# Tuning a minibinder against a bacterial BD-FAE-like protein

The target is a bacterial BD-FAE-like domain-containing protein, possibly just one domain of it. The binding site combines a largely hydrophobic N-terminal helix with nearby loops and helices bearing polar and charged residues.

Target sequence: MMRNLLAVMLMLVAFPSGDSAAPQQPATPAAATARPRLPAVIRKADVIYGRVQGSALLADLAYTETQGLKPAIVYVFGGRWRAGSRLDNQGNWERLARWAEAGFFTMTVDHRLVEGSPAPAPYQDSLCAIRWLHAHAAEYGVDEGQIYIIGNSSGGHIAALTAILGDNIDAYPRTGGWEKARSDVRAGIAVAAPYDLNTLSWGNLWTPLAGDIQAARRQASPMFQIAATSKPLLVIHSDDDQSVPIQQALDMVRTLSAARIPHKFVHYKDRGHMGLTEEVLQEARAFIAQSGKGSN

The 73-residue minibinder faces this site with two helices.

Starting binder: MTKKEQRAAMEKQLLGLFDQFMSQVEKARTLQANSESSRDAKYNALNVLSHFIDIFVDWEKVDAEVKAEEAAQ

Predicted structure:
């Protein structure tokens, strides 16, 4: 029975109405469109941001050469910490990478997957990527005071944990390299993310090599790491999410409000389990613009 | 929780994800072609499908274990 459901879903993806009819022609060169002064987007693939046990951890970048310092945004993929890659076959990275045209340094990162590497490896690797970015900020013209992290699902969990730990960001040992660099972000953007791993149906995939499993999941739960030094968080969630229950977001927002931590909640009714859709990215841009005004 | 109970819980989740995927596909088909909302509905459907596949892989392992236990009786 379950195999028949999958077959139907795959058939419907293979025959999309309207969206496959005519991909838009490549944009006319900038001179032909009368758009002056748009620098070419630079894309770098397979950038080594760290190494663990002899294995490279990879990132892809998209950015432009700018006259001044750029804000940066780091994307972490979803897949319950056990699946996925920086390439993100759902198009989330491709949509985010378009921000390079607006003057962002954009970065997508791999992390080790929990079935091959126990928790907290996915978080440790994502933080190593943030340290790599700090260490290379001058090279790329990045403003170290304007580094943001965004993710969906388990990547949203990592984005939230990074922002919320604040001054406790070194609660886990630094691995993978760049151990003397900063690891802080200006704010986090968590899309369809879990915040309490012990009440999440698939939170049992966050399993440490040893020790108290429930305590390890509590330590990795942003809801229980909120402190006065927590960074601002954008929470985006839909009521009908069947992968991460809406109660995760509702409880997190209530806890942030009680602790007086700066946050925004974007609450949908009928979007399902969300990724980086166009409307989500519009909300993220607005949140970043507001956060940049308040930076010190 | 028994393997049989785990399988039943996964099947309930897979059915919910299937319904959610179908809802997003219907939105994409009925909204104005190439509108932001139509594209976003397609993106939402693809994200749901990704999670369905992830749970489906787990379900296959548990289903095989339940069938092996039943065959061993």
């Amino acid at each position: 029975m379950m195999r028949n459901l999958l077959a139907v879903m795959l058939m419907l993806v293979a025959f999309p109405s309207g969206d496959s009819a005519a991909p838009q022609q490549p944009a006319t060169p900038a001179a032909a469109t009368a758009r002056p002064r748009l620098p070419a987007v630079i894309r770098k693939a397979d950038v080594i941001y760290g190494r663990v046990q002899g294995s490279a951890l990879l990132a892809d970048l998209a950015y432009t050469e700018t006259q001044g310092l750029k804000p940066a945004i780091v994307y972490v993929f979803g897949g319950r910490w056990r699946a996925g890659s920086r390439l993100d076959n759902q198009g989330n990275w491709e949509r985010l990478a378009r921000w390079a045209e607006a003057g962002f340094f954009t970065m997508t990162v791999d992390h080790r997957l929990v079935e091959g590497s126990p928790a907290p490896a996915p978080y440790q690797d994502s933080l190593c990527a943030i340290r790599w970015l700090h260490a290379h900020a001058a090279e790329y013209g990045v403003d170290e005071g304007q580094i943001y992290i965004i993710g969906n699902s388990s990547g949203g969990h990592i984005a939230a944990l990074t922002a919320i730990l604040g001054d406790n960001i070194d609660a886990y040992p630094r691995t993978g390299g760049w151990e003397k660099a900063r690891s802080d972000v200006r704010a986090g953007i968590a899309v369809a993310a879990p915040y309490d791993l012990n009440t999440l149906s698939w939170g049992n995939l966050w399993t440490p090599l040893a020790g108290d499993i429930q305590a390890a999941r509590r330590q990795a739960s942003p809801m229980f790491q909120i402190a006065a030094t927590s960074k601002p968080l954008l929470v985006i969630h839909s009521d009908d999410d069947q992968s991460v229950p809406i109660q995760q977001a509702l409880d997190m927002v209530r806890t942030l409000s009680a602790a007086r931590i700066p946050h925004k909640f974007v609450h949908y009714k009928d979007r399902g389990h969300m990724g980086l859709t166009e409307e989500v990215l519009q909300e993220a841009r607005a949140f970043i613009a507001q956060s940049g005004k308040g930076s010190n | 929780m028994t393997k049989k109970e785990q399988r039943a819980a996964m099947e309930k989740q897979l059915l919910g994800l299937f319904d959610q995927f179908m809802s997003q596909v219907e939105k994409a088909r009925t909204l104005q072609a190439n509108s932001e909302s139509s594209r976003d509905a397609k993106y939402n459907a693809l994200n749901v499908l990704s999670h369905f596949i992830d749970i489906f892989v787990d379900w296959e392992k548990v289903d095989a274990e339940v069938k092996a236990e039943e065959a061993a009786q």

All structures and outcomes here are model predictions, with no experimental testing behind them. Each candidate is compared with the template, the best design so far.

## Lys27→Leu

What happens when leucine replaces a lysine in the binder's first helix?

Prediction: The mutation is severely damaging, and no reliable pose emerges. Lys27 forms a salt bridge with target Asp270 and hydrogen-bonds to its backbone. Leucine's side chain can do neither, which probably explains the loss. The template stays.

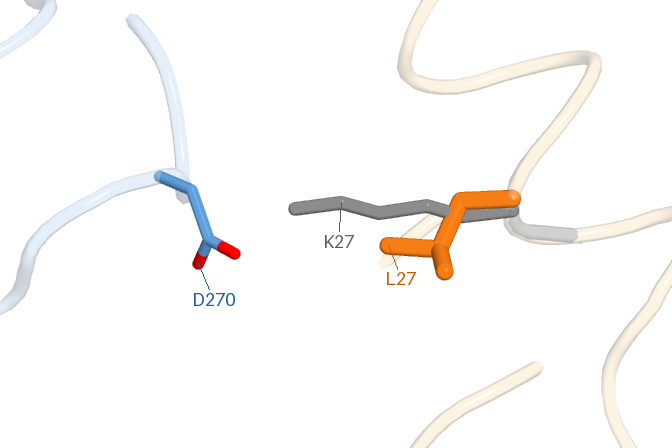
Lys27→Leu laid onto the template's pose near target Asp270, with the old side chain gray, the new one orange and target residues blue. Here and below, any dashes link polar atoms that lie close in one sampled model; the text goes by what most predictions agree on, which may be fewer bonds.

## Tyr43→His

How does a smaller ring fare in the second helix?

Prediction: Binding is reduced, so the template stands. Tyr43 rests against target Arg95 and Thr277. Histidine adds hydrogen bonds to target Gln90, Asn92 and Arg95, while binder Asn44 stops packing against target Arg271. These contacts do not clearly explain the decline.

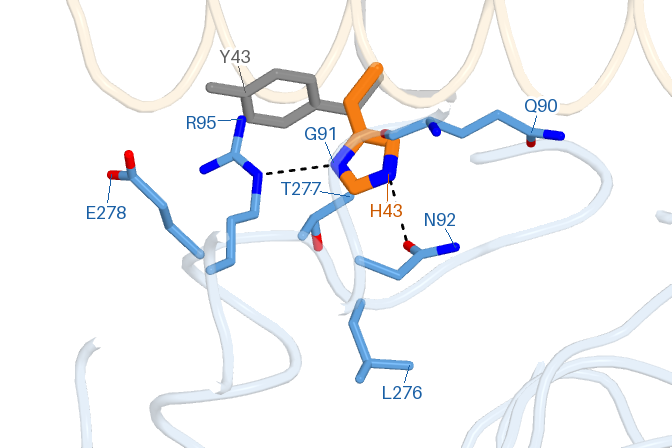
Tyr43→His with target Gln90, Asn92, Arg95 and Thr277.

## Leu46→Arg

What does a positive charge do one turn further along?

Prediction: This candidate is expected to be a much weaker binder, with no dependable pose, and is dropped. Leu46 leans on target Val13. Trading that hydrophobic contact for a charged side chain may be costly in this template.

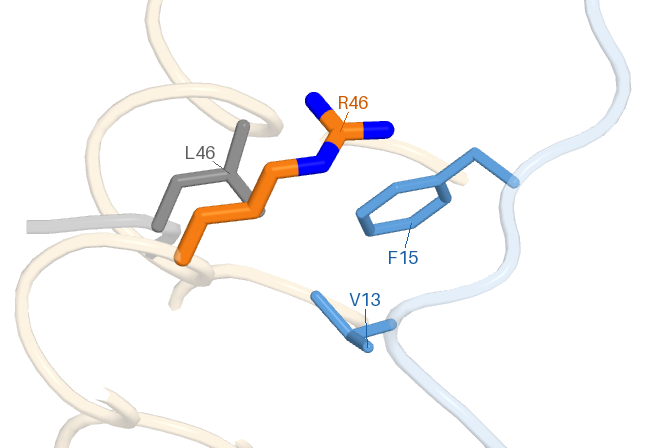
Leu46→Arg beside target Val13 and Phe15.

## Leu15→Ala/Asp40→Ala/Lys42→Glu/Asn47→Asp

How do four mutations across both helices combine?

Prediction: The modelled interface deteriorates sharply, leaving no convincing pose and the same template. Originally, binder Leu15 touches target Met2, Asp40 hydrogen-bonds to the backbone of target Glu278 and Glu279, and Lys42 pairs with target Asp19. Asn47 only grazes the target. Lost contacts and new charge repulsion are both plausible causes, but no mutation can be singled out.

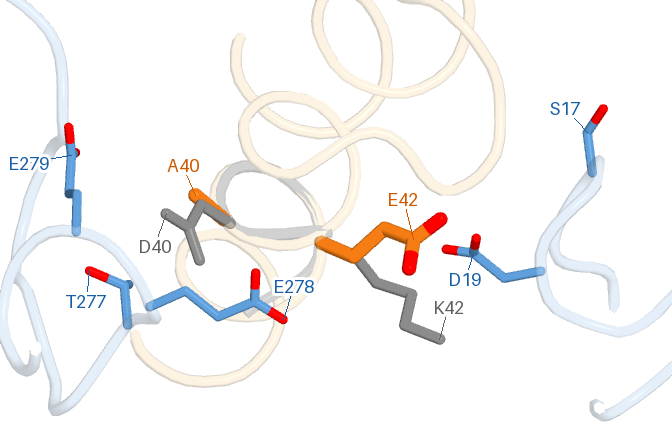
Asp40→Ala and Lys42→Glu laid onto the template's pose, with target Asp19, Thr277, Glu278 and Glu279.

## Ile53→Ala

Does side-chain size matter at this second-helix position?

Prediction: The mutation is tolerated, though it does not displace the template. Ile53 touches target Leu6, whereas alanine makes no lasting contact. Binder Phe52 and Phe56 also cover that leucine, perhaps making Ile53 dispensable.

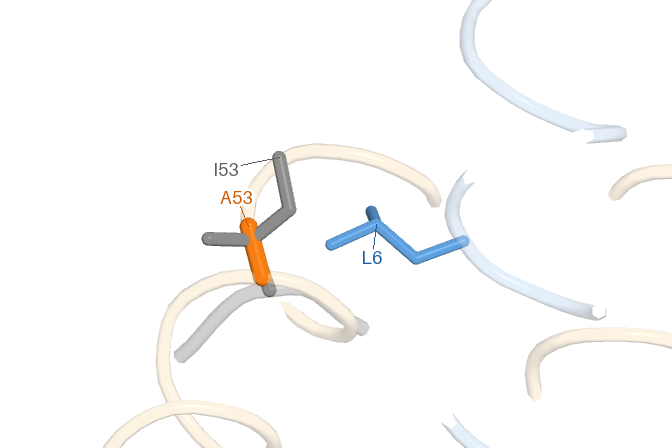
Ile53→Ala next to target Leu6.

## Asn34→Thr

What about threonine in the loop between the binder's helices?

Prediction: Binding is greatly reduced, and the template is retained. Asn34 only brushes target Gly18 and Asp19, and threonine has no stable partner. Elsewhere, binder Arg39 loses its salt bridge to target Glu278. An altered loop shape might be responsible, since the direct contacts explain little.

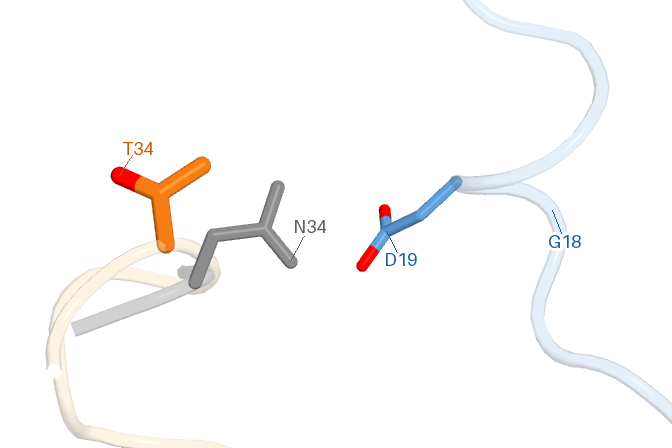
Asn34→Thr near target Gly18 and Asp19.

## Arg39→Ala/Tyr43→His/Leu46→Arg/His51→Glu

What follows from changing four second-helix residues together?

Prediction: The combination is advantageous and becomes the template. Ala39 gives up the salt bridge to target Glu278. His43 nestles among target Gly91, Gly275 and Thr277, hydrogen-bonding to Asn92 and Arg95. Binder Arg46 lies against target Val13 and Phe15. Glu51 keeps histidine's hydrogen bond to target Ser243 and adds a salt bridge to target Arg80.

That charge pairing looks helpful, but the credit belongs to the set. Tyr43→His and Leu46→Arg are each predicted to be damaging alone, so their effects seem to depend on context.

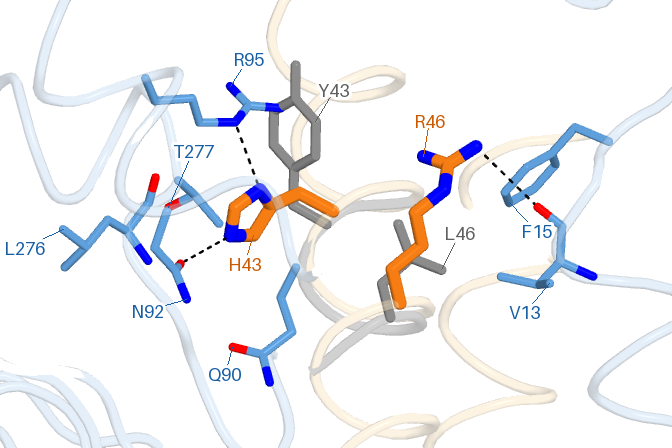
Tyr43→His and Leu46→Arg with target Val13, Phe15, Asn92, Arg95 and Thr277.

## Phe18→Trp

How does a larger aromatic ring fare in the first helix?

Prediction: A weaker binder is expected, so Phe18 stays. Both rings meet target Leu5, Val8 and Met9, but binder Ser50 loses its packing against target Gln90. The extra bulk may nudge the binder without reaching new partners.

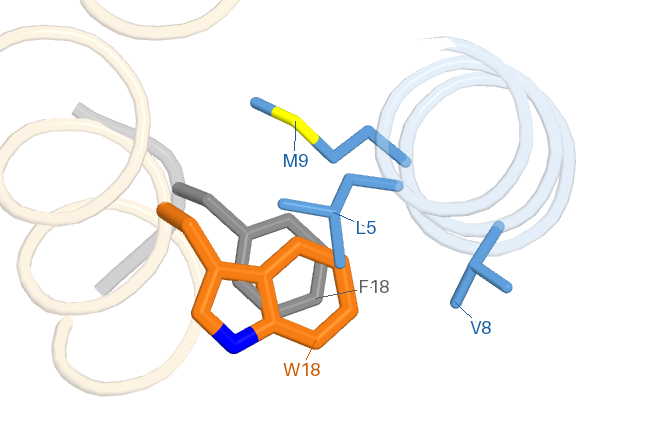
Phe18→Trp against target Leu5, Val8 and Met9.

## Gln20→Asn

What if a first-helix amide is shortened by one carbon?

Prediction: The modelled interface improves, and Asn20 joins the template. Like glutamine, it hydrogen-bonds to the backbone of target Asp240 and packs against Gln242 and Gly272. It also takes over a hydrogen bond to the target's Gln242 backbone from binder Gln13. The shorter amide may fit this loop more snugly.

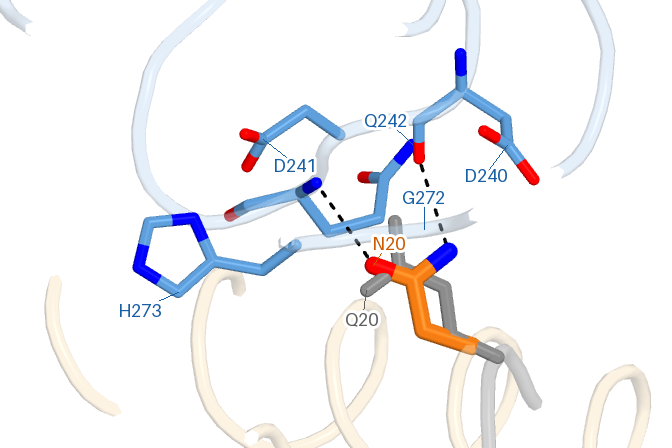
Gln20→Asn with target Asp240, Gln242 and Gly272.

## Phe21→Arg

What happens when the neighboring phenylalanine becomes arginine?

Prediction: Binding is essentially unchanged, and the template keeps Phe21. Its ring covers target Met9, Leu12 and Val13, while arginine retains only Met9. Arginine's hydrocarbon stem and a new hydrogen bond from binder Gln13 to the target's Ser243 backbone may compensate.

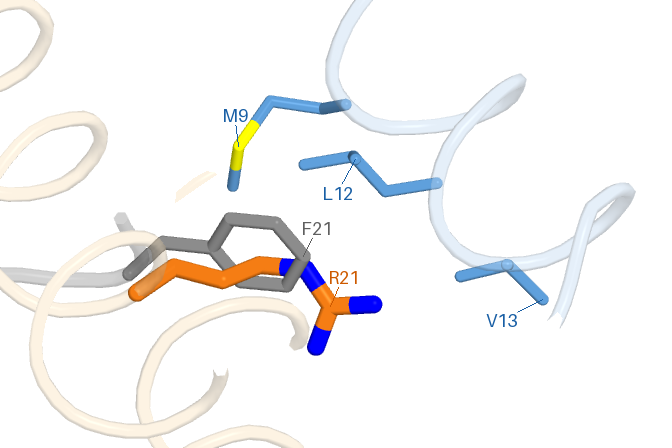
Phe21→Arg beside target Met9, Leu12 and Val13.

## Phe21→Leu/Lys27→Val/Lys42→Leu/Glu51→His

How does the binder respond to swapping an aromatic and three charged residues?

Prediction: The set is highly damaging and is not kept. Leu21 loses target Leu12, Val27 no longer holds target Asp270, and His51 forfeits the bonds to target Arg80 and Ser243. Leu42 touches target Phe15, as lysine does in this template's model. The missing salt bridges are likely suspects, although their effects cannot be separated.

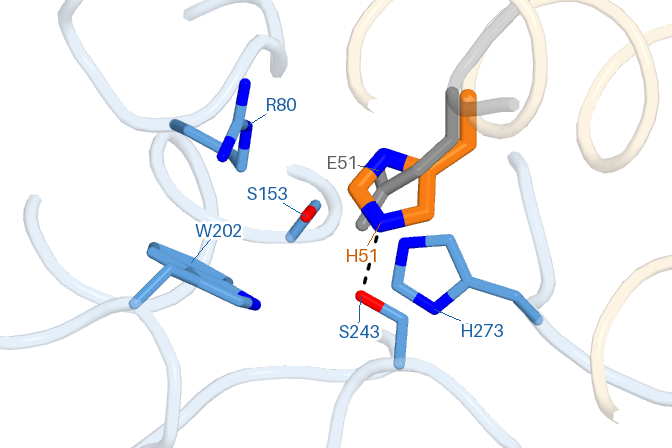
Glu51→His with target Arg80, Ser243 and His273.

## Asp40→Ala

What does this second-helix mutation do by itself?

Prediction: Binding falls steeply and no trustworthy pose remains, so Asp40 stays. In the template, it pairs with target Arg95 and hydrogen-bonds to the backbone of Glu278 and Glu279. Alanine lacks the carboxylate for these interactions, which apparently outweigh the repulsion from nearby target glutamate.

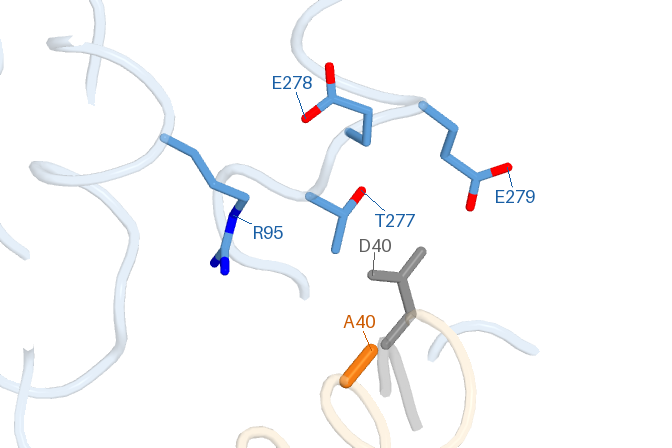
Asp40→Ala with target Arg95, Thr277, Glu278 and Glu279.

## Glu51→Arg

What is the effect of reversing this second-helix charge?

Prediction: The candidate is expected to bind far more weakly, with no well-defined pose, and is discarded. Glu51 pairs with target Arg80 and hydrogen-bonds to Ser243 and His273. Arginine probably replaces attraction with repulsion and may crowd these neighbors.

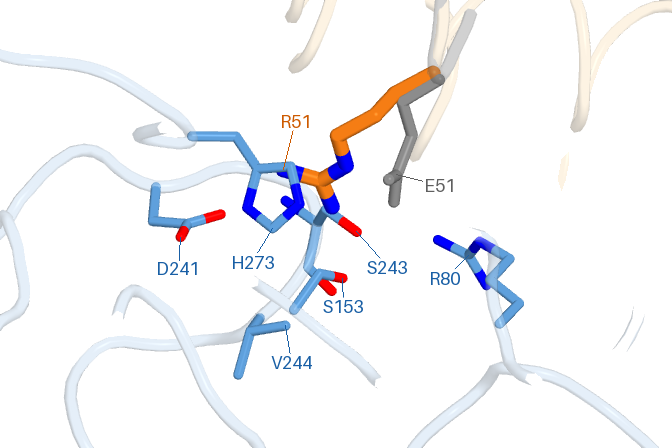
Glu51→Arg laid onto the template's pose near target Arg80, Ser243 and His273.

## Asp54→Leu

How does leucine compare with aspartate a turn further on?

Prediction: Binding is improved, and Leu54 enters the template. The salt bridge from Asp54 to target Arg82 gives way to packing against target Gly79, Arg80 and Arg82. Binder Asn47 also gains contact with target Gly275. Arginines have long hydrocarbon stems, and covering them may be worth more here than pairing with their charge.

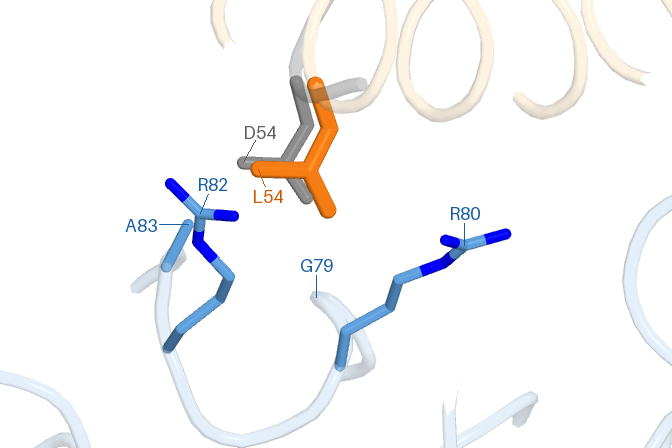
Asp54→Leu with target Gly79, Arg80 and Arg82.

## Gln13→Glu/His43→Met/Glu51→Phe/Glu60→Asp

What comes of changing four polar residues across the two helices?

Prediction: The modelled interface deteriorates badly, with no credible pose, and the template holds. Methionine cannot reproduce the hydrogen bonds from His43 to target Asn92 and Arg95, nor phenylalanine the salt bridge from Glu51 to target Arg80. Binder Gln13 and Glu60 normally engage target Arg80 and Arg3, respectively. Any of the four mutations could contribute.

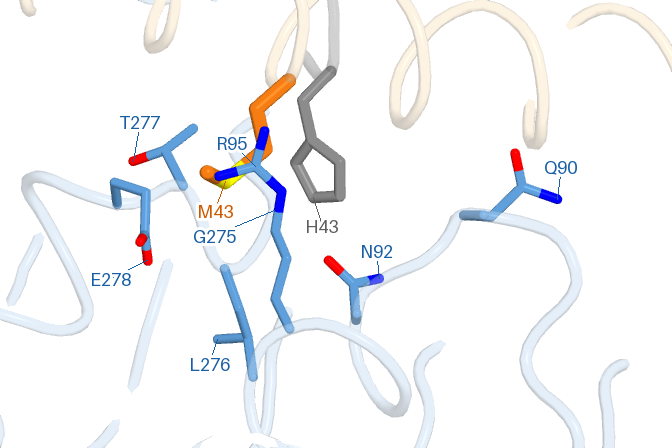
His43→Met laid onto the template's pose among target Gln90, Asn92, Arg95 and Thr277.

## Lys42→Gln

Does removing this second-helix charge make a difference?

Prediction: The mutation is tolerated without a clear gain, so Lys42 remains. Glutamine gives up the salt bridge to target Asp19 and merely skims target Ser17, suggesting that this pairing contributes little.

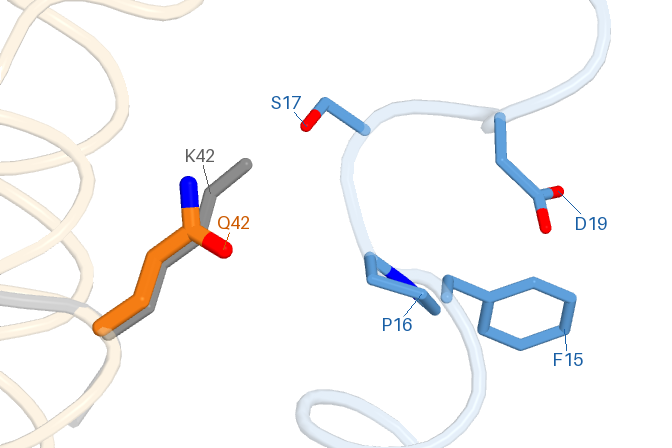
Lys42→Gln near target Phe15, Ser17 and Asp19.

## The resulting design

The best design carries Gln20→Asn/Arg39→Ala/Tyr43→His/Leu46→Arg/His51→Glu/Asp54→Leu. It is predicted to bind far better than the starting binder, with a confidently modelled interface.

Final binder: MTKKEQRAAMEKQLLGLFDNFMSQVEKARTLQANSESSADAKHNARNVLSEFILIFVDWEKVDAEVKAEEAAQ

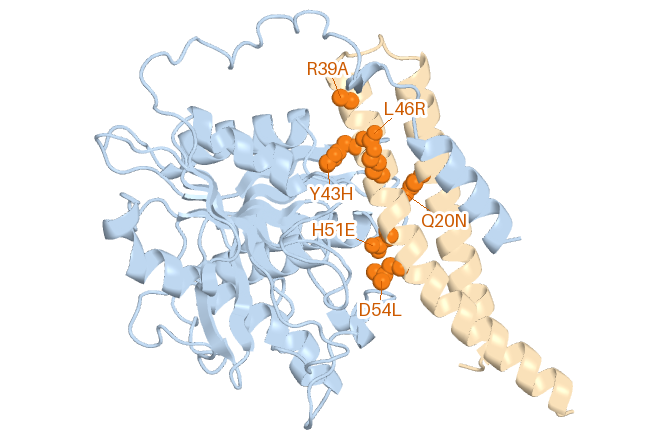
The final complex, with the target pale blue, the binder pale orange and side chains that differ from the start as orange spheres.

## What this target wants from a binder

The predictions favor a hydrophobic face against the target's N-terminal helix, supplied here by binder Leu14, Leu15, Phe18, Leu49, Phe52, Phe56 and Trp59. Of these, only Phe18 is varied alone, and it is preferred over tryptophan.

They also favor well-placed charges on the binder: Lys27 for target Asp270, Asp40 for target Arg95 and the Glu278–Glu279 backbone, and Glu51 for target Arg80. Binder position 20 suits a short amide, and position 54 suits leucine against the target's arginines. His43 and Arg46 are supported only alongside Ala39 and Glu51.

Binder positions 21, 42 and 53 appear more forgiving. The models argue against a hydrophobic residue at 27, alanine at 40, a positive charge at 51 and threonine in place of the loop's Asn34.